# Editing a minibinder against an actinomycete RNA pyrophosphohydrolase

The target is an RNA pyrophosphohydrolase from Actinomycetes, possibly one domain of the full protein. The binding site spans a largely hydrophobic patch of strands, the surrounding loops and a few helical residues.

Target sequence: MGVSCSFVCHDGDRRILLHQRGPKSRDSREMWDSGAGELAFGEDFEECVRREVEEEFGATVLDLVQLGVANIRRTKAGLRTHWVSVQFAVRVDPDRVKPSEPDHIRNLTWFGEGELPADLHPALPDLLARAAPHLGWAGTGNGAKGQADDPASGAARG

The starting binder is a helical minibinder of 94 residues: MSEEEKNDRLLEFLEKAGEKARKLFEKAERGELTEEDREEVRRLKEEAIEKFSELPHPGSFSKEELEQYYDKVPEEELIEFFVKLGKFKWRRSR

Here is the predicted structure of the unmutated complex.
Amino acid sequence: MGVSCSFVCHDGDRRILLHQRGPKSRDSREMWDSGAGELAFGEDFEECVRREVEEEFGATVLDLVQLGVANIRRTKAGLRTHWVSVQFAVRVDPDRVKPSEPDHIRNLTWFGEGELPADLHPALPDLLARAAPHLGWAGTGNGAKGQADDPASGAARG
Amino acid sequence: MSEEEKNDRLLEFLEKAGEKARKLFEKAERGELTEEDREEVRRLKEEAIEKFSELPHPGSFSKEELEQYYDKVPEEELIEFFVKLGKFKWRRSR
């Protein structure tokens, strides 16, 4: 079992930052994802988000908003585990963003409302629905019935 | 009940569980857990399973699935898990 943070970075100008997982990623290969990381013992969740945003995107968190809590299923070698993830919307400076882990991230791209790619990580649509009021998006539901139990969820990054 | 209301109740539970877990963690490090303390850990586990099974998307889990996951988790790992989750401080008034 585990505890993680999940986050979607945005530029404060209605765009979000997604990365496409590389062919060498451990899970969710080729899907677009926002970001996540495991909470270290003794770390609070804002510290976790700031650390992970720096590690993943080389960026400094300018502002963050708590969105809620989610269950995450992880499956590795047939073993199912439960993770609790605390979710955030995170503002960063778009001029300071760069990939810090190129072997696991193939593309790092900004998307506006209505510009999202088709192959989203299964947990991402619900996260974006929660984030929409903070992004200035209309908040129209994605209509998708994504599975929160995707074994390739981003919470595995720890 | 709305998704926001379910989240609020979960966060209140996690805060209280975290406070209890910090005290239990200190006692466990000293080897001073009593049977009453162990009963408290079991109560926290049972309530957590109930609360997590009620979460809406994206992570709805059945109570039976959560029981399966936690069935063999040692007491000290459960205490640490609740200490971690208790680090979350919700800021709903923003």

All structures and binding effects here are computed by a model, not measured. Each design is made from, and compared with, the best one so far, called the reference. Edits are always to the binder.

## Asn7Gln/Phe61Tyr

Asn7Gln/Phe61Tyr appears to improve predicted binding to the target. In helix 1, Asn7 only grazes the target, whereas the longer Gln7 rests against its Val69 and hydrogen-bonds to that residue's backbone. In the binder's central loop, Tyr61 keeps the ring contacts with target Asn71, Arg73 and His82 and adds a hydrogen bond to the Thr81 backbone. Either new bond could explain the gain. This design becomes the reference.

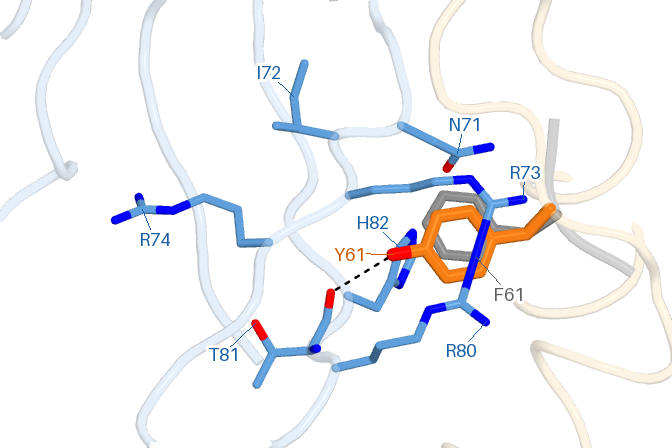
Phe61Tyr near target Asn71, Arg73, Thr81 and His82, with the old side chain gray, the new one orange and target residues blue. Here and below, any dashes link polar atoms that lie close in one sampled model; the text follows the consensus of the predictions, so the two can differ.

## Phe25Gln/Leu78Ile/Lys89Ala

Scoring Phe25Gln/Leu78Ile/Lys89Ala suggests much poorer binding. In helix 1, Gln25 gives up the aromatic contact with target Phe41. Near the binder's tail, Ala89 lacks the backbone hydrogen bond that Lys89 makes to target Gln66. Ile78 still touches target Met1, so the other two edits are likelier causes. The reference stays.

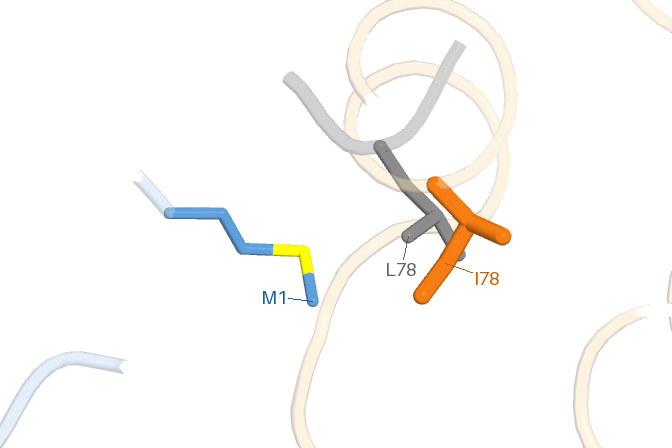
Leu78Ile beside target Met1.

## Tyr70Ser/Phe81Met

Tyr70Ser/Phe81Met probably makes little difference to predicted binding. In helix 3, the small Ser70 loses tyrosine's packing and hydrogen bond with target His82. In helix 4, Met81 keeps target Val3 and gains Trp83, but leaves Met1, Gly2 and Val84. The contacts do not explain why these losses cost so little. Neither edit is kept.

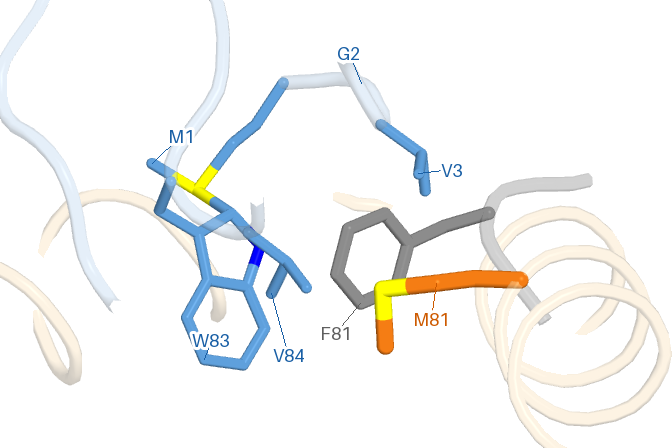
Phe81Met among target Met1, Val3, Trp83 and Val84.

## Tyr61His/Glu65Gly

The model suggests that Tyr61His/Glu65Gly leaves affinity lower than before. His61 lies against target Arg73 and Arg80, without tyrosine's contacts to Asn71 and His82 or its bond to Thr81. Gly65 removes the salt bridge to target Arg73 and may also loosen helix 3. Both edits plausibly weaken the hold on this target loop, and both are dropped.

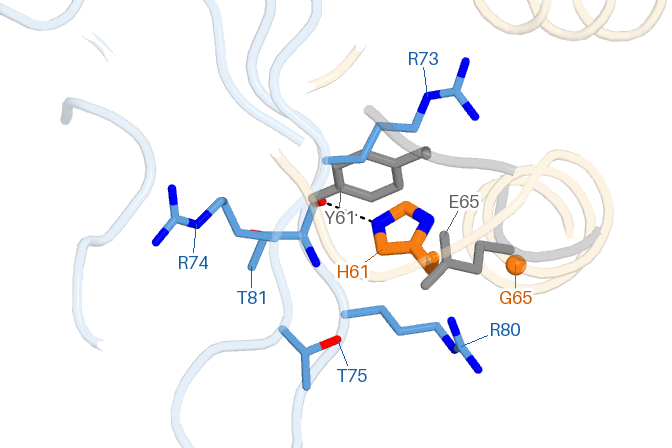
Tyr61His/Glu65Gly near target Arg73, Arg80 and Thr81, with the old binder laid onto the new pose.

## Leu10Phe/Val83Pro

The binder is changed by Leu10Phe/Val83Pro, and predicted binding is severely impaired. In the reference, Leu10 sits against target Val69 and Val83 against target Phe41. The edited binder cannot be placed reliably, so its contacts are unknown. Proline lacks the backbone NH that helix 4 needs, and phenylalanine may crowd helix 1. The reference is unchanged.

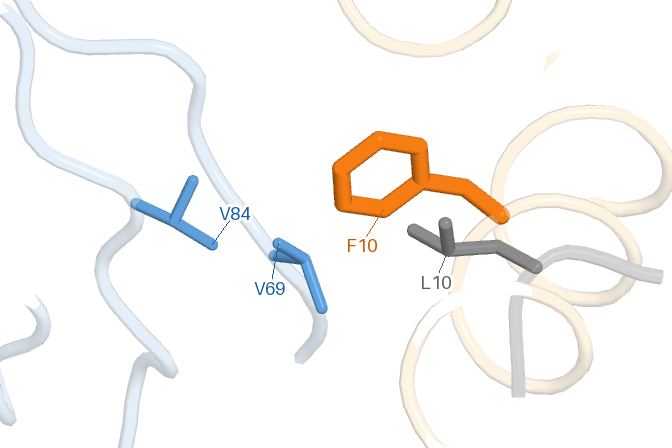
Leu10Phe near target Val69 and Val84.

## Gln68Glu/Val73Thr

Gln68Glu/Val73Thr appears to strengthen binding in the model. Position 68, in helix 3, has no lasting target contact before or after. In the following loop, Thr73 touches target Met1 as valine does, with a similar shape but a polar hydroxyl. Elsewhere, binder Lys87 gains contact with target Asp44 and Phe45. The edited residues' own contacts do not explain the improvement. This design becomes the reference.

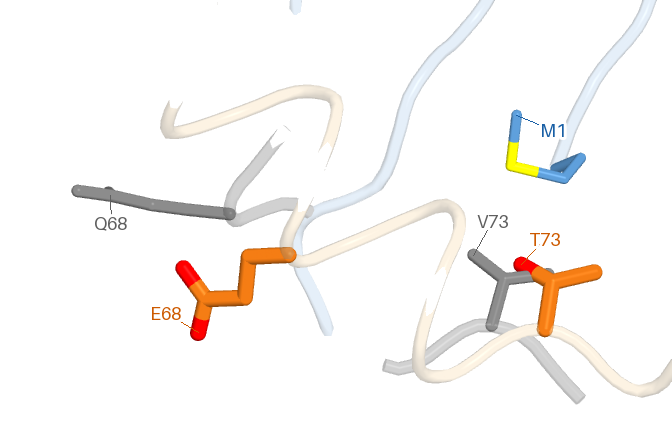
Gln68Glu/Val73Thr, shown with target Met1.

## Leu10Phe/Tyr61Phe

Scoring Leu10Phe/Tyr61Phe suggests far weaker binding. Phe10 still meets target Val69, but neighbouring binder Gln7 loses its hydrogen bond there. Phe61 keeps target Arg73 and His82 while losing tyrosine's bonds to the Ile72 and Thr81 backbones. This fits a useful role for the hydroxyl, although extra bulk at position 10 may share the blame. Both edits are discarded.

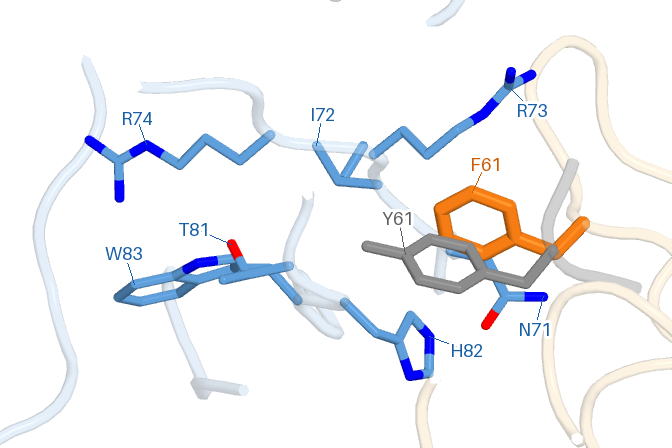
Tyr61Phe near target Ile72, Arg73, Thr81 and His82.

## Leu10Arg/Lys89Phe

Leu10Arg/Lys89Phe probably impairs predicted binding, and by a large margin. Arg10 hardly reaches target Val69, a nonpolar partner better suited to leucine. Phe89 loses the backbone hydrogen bond to target Gln66 and finds no stable replacement. Neither edit is isolated, and the reference stays.

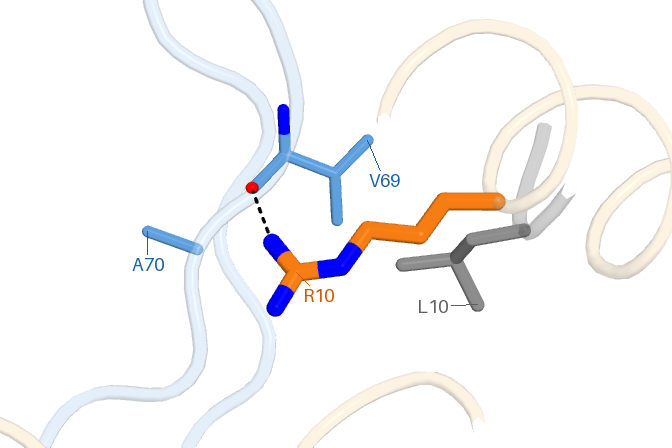
Leu10Arg near target Val69 and Ala70.

## Glu3Asp/Thr73Ile

The model suggests that Glu3Asp/Thr73Ile leaves affinity much lower than before. At the start of helix 1, the shorter Asp3 loses glutamate's salt bridge to target Arg130. Ile73 keeps the contact with target Met1. Binder Tyr61 also loses its contact with target Asn71 and its bond to Ile72, so a wider shift may contribute. Neither edit is kept.

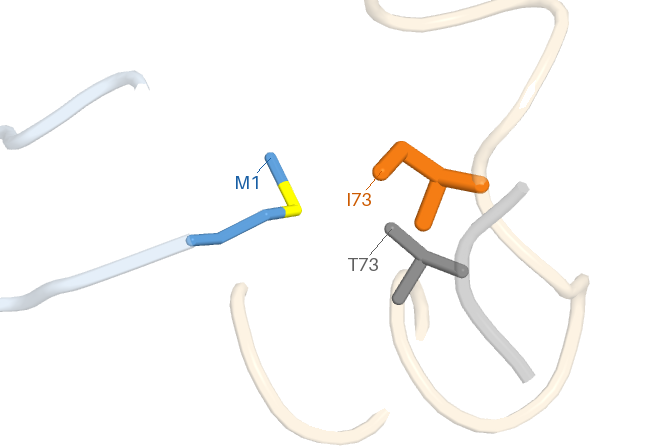
Thr73Ile beside target Met1.

## Phe25Tyr/His57Asn/Phe88Leu

The binder is changed by Phe25Tyr/His57Asn/Phe88Leu, and predicted binding is enhanced. Tyr25 preserves the aromatic contact with target Phe41. In the central loop, Asn57 settles against target Asp126, which histidine only brushes. Leu88 keeps target Phe45 and Val86 but releases Gln66, Val69 and the target's own Phe88, while binder Trp90 also loses contacts. A better fit may outweigh these losses, though no single edit can be credited. This design becomes the reference.

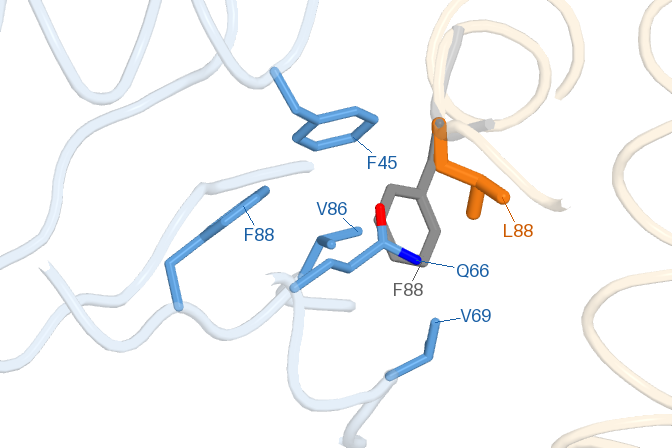
Phe88Leu among target Phe45, Gln66, Val69, Val86 and Phe88.

## Gly59Trp/Tyr61Ile

Gly59Trp/Tyr61Ile appears to impair predicted binding. Gly59 makes a backbone-to-backbone hydrogen bond with target Asn71. Trp59 trades it for a bond to Arg73 and lies against Ile72, Arg73 and Ala123. Ile61 retains only target Arg73, losing tyrosine's hydrogen bonds and broad packing. The added bulk seemingly cannot make up for these losses in the central loop. The reference stands.

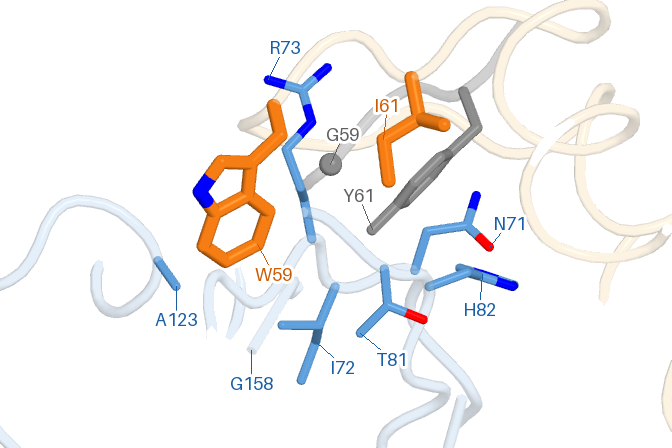
Gly59Trp/Tyr61Ile near target Asn71, Ile72, Arg73, His82 and Ala123.

## Phe81Met/Lys84Asp

Scoring Phe81Met/Lys84Asp suggests much poorer binding. Met81 keeps target Met1 but loses Val3 and Val84. Asp84, also in helix 4, keeps target Leu39 and Phe41 but loses Val3, which lysine's long hydrocarbon stem reaches. Because Phe81Met is tolerated alongside Tyr70Ser, the short, negative aspartate is the stronger suspect. Both edits are dropped.

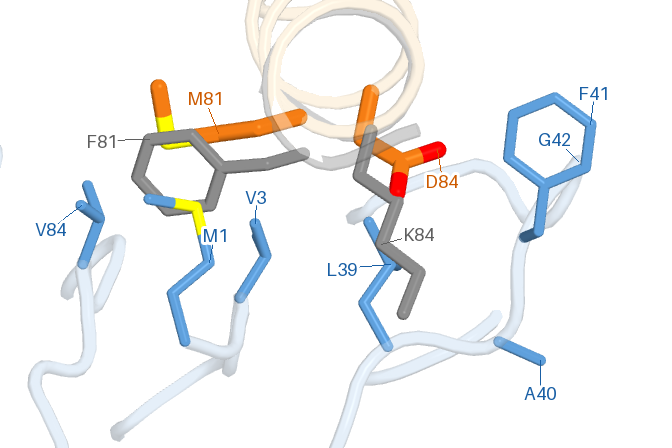
Phe81Met/Lys84Asp near target Met1, Val3, Leu39, Phe41 and Val84.

## Gly59Ser/Tyr69Asp/Tyr70Trp

Gly59Ser/Tyr69Asp/Tyr70Trp probably weakens predicted binding. Like Trp59, Ser59 exchanges the bond to target Asn71 for one to Arg73. In helix 3, Asp69 gains a salt bridge to target Arg80 but loses tyrosine's contact with His82. Trp70 preserves the contacts with target Met1 and His82, which points toward the other two edits. The reference stays.

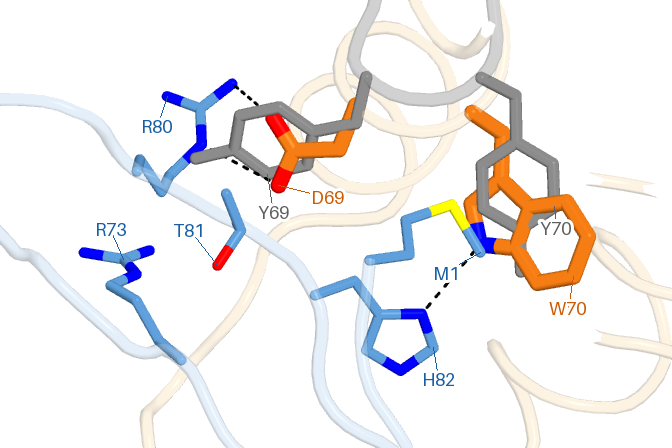
Tyr69Asp/Tyr70Trp near target Met1, Arg80, Thr81 and His82.

## Leu66Tyr/Leu78Val/Phe81Glu

The model suggests that Leu66Tyr/Leu78Val/Phe81Glu leaves affinity far lower than before, and it finds no dependable binding arrangement. In the reference, Leu66 touches target His82, Leu78 skims Met1, and Phe81 covers Met1, Val3 and Val84. Placing glutamate's charge on that hydrophobic patch is a likely problem, though the other edits may contribute. None is kept.

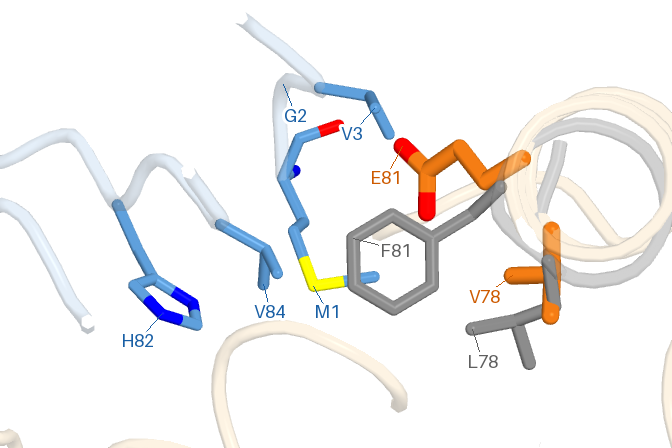
Leu78Val/Phe81Glu near target Met1, Val3, His82 and Val84.

## Leu11Asp/Glu80Leu/Lys87Arg

The binder is changed by Leu11Asp/Glu80Leu/Lys87Arg, and predicted binding falls sharply. In helix 4, Arg87 gives up target Phe45 but gains a salt bridge to Asp44 and a hydrogen bond to the Gly42 backbone. Leu80 touches target Phe41 as glutamate does. Position 11 is marginal to the interface with either residue. These contacts hardly explain the drop, but aspartate may destabilize helix 1. The reference is retained.

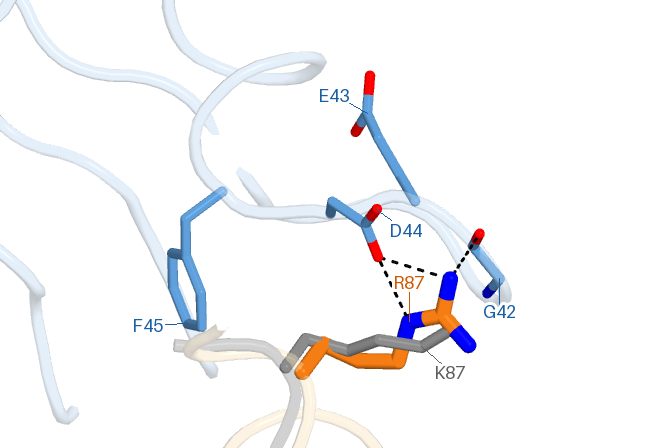
Lys87Arg beside target Gly42, Asp44 and Phe45.

## The resulting design

The best design carries Asn7Gln/Phe25Tyr/His57Asn/Phe61Tyr/Gln68Glu/Val73Thr/Phe88Leu. It is predicted to bind far better than the starting binder, with a confidently modelled interface.

Final sequence: MSEEEKQDRLLEFLEKAGEKARKLYEKAERGELTEEDREEVRRLKEEAIEKFSELPNPGSYSKEELEEYYDKTPEEELIEFFVKLGKLKWRRSR

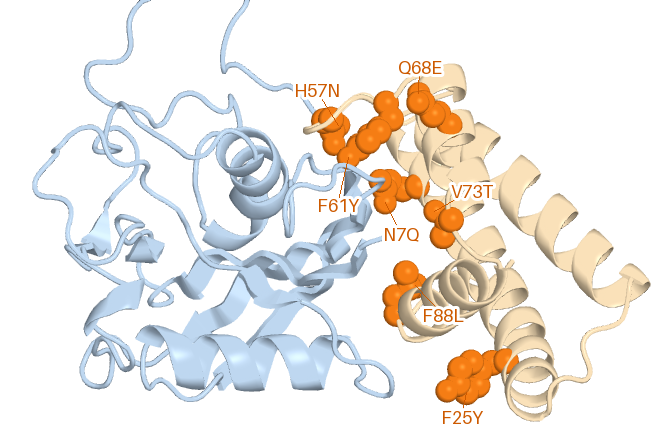
The final complex, with the target pale blue, the binder pale orange and side chains that differ from the start as orange spheres.

## What this target wants from a binder

The predictions favor nonpolar cover for the target's hydrophobic surface. Binder Leu10 meets target Val69, an aromatic ring at binder position 25 meets Phe41, and Leu88 meets Phe45 and Val86. Binder Phe52, Phe81, Leu85 and the stem of Lys84 together cover target Val3 and Val84.

They also favor hydrogen bonds to the target's backbone: binder Gln7 to Val69, Gly59 to Asn71, and Tyr61 to Ile72 and Thr81. Binder Tyr69 supplies a ring against target His82. At the edges, binder Glu65 pairs with target Arg73, and Lys89 with Glu46 and Gln66.

The predictions argue against replacing binder Leu10, Gly59, Tyr61 or Lys89, putting proline in helix 4, or placing acidic residues at binder positions 81 and 84. Since every design combines edits, these preferences are inferences. An added salt bridge or a larger side chain does not by itself ensure better predicted binding.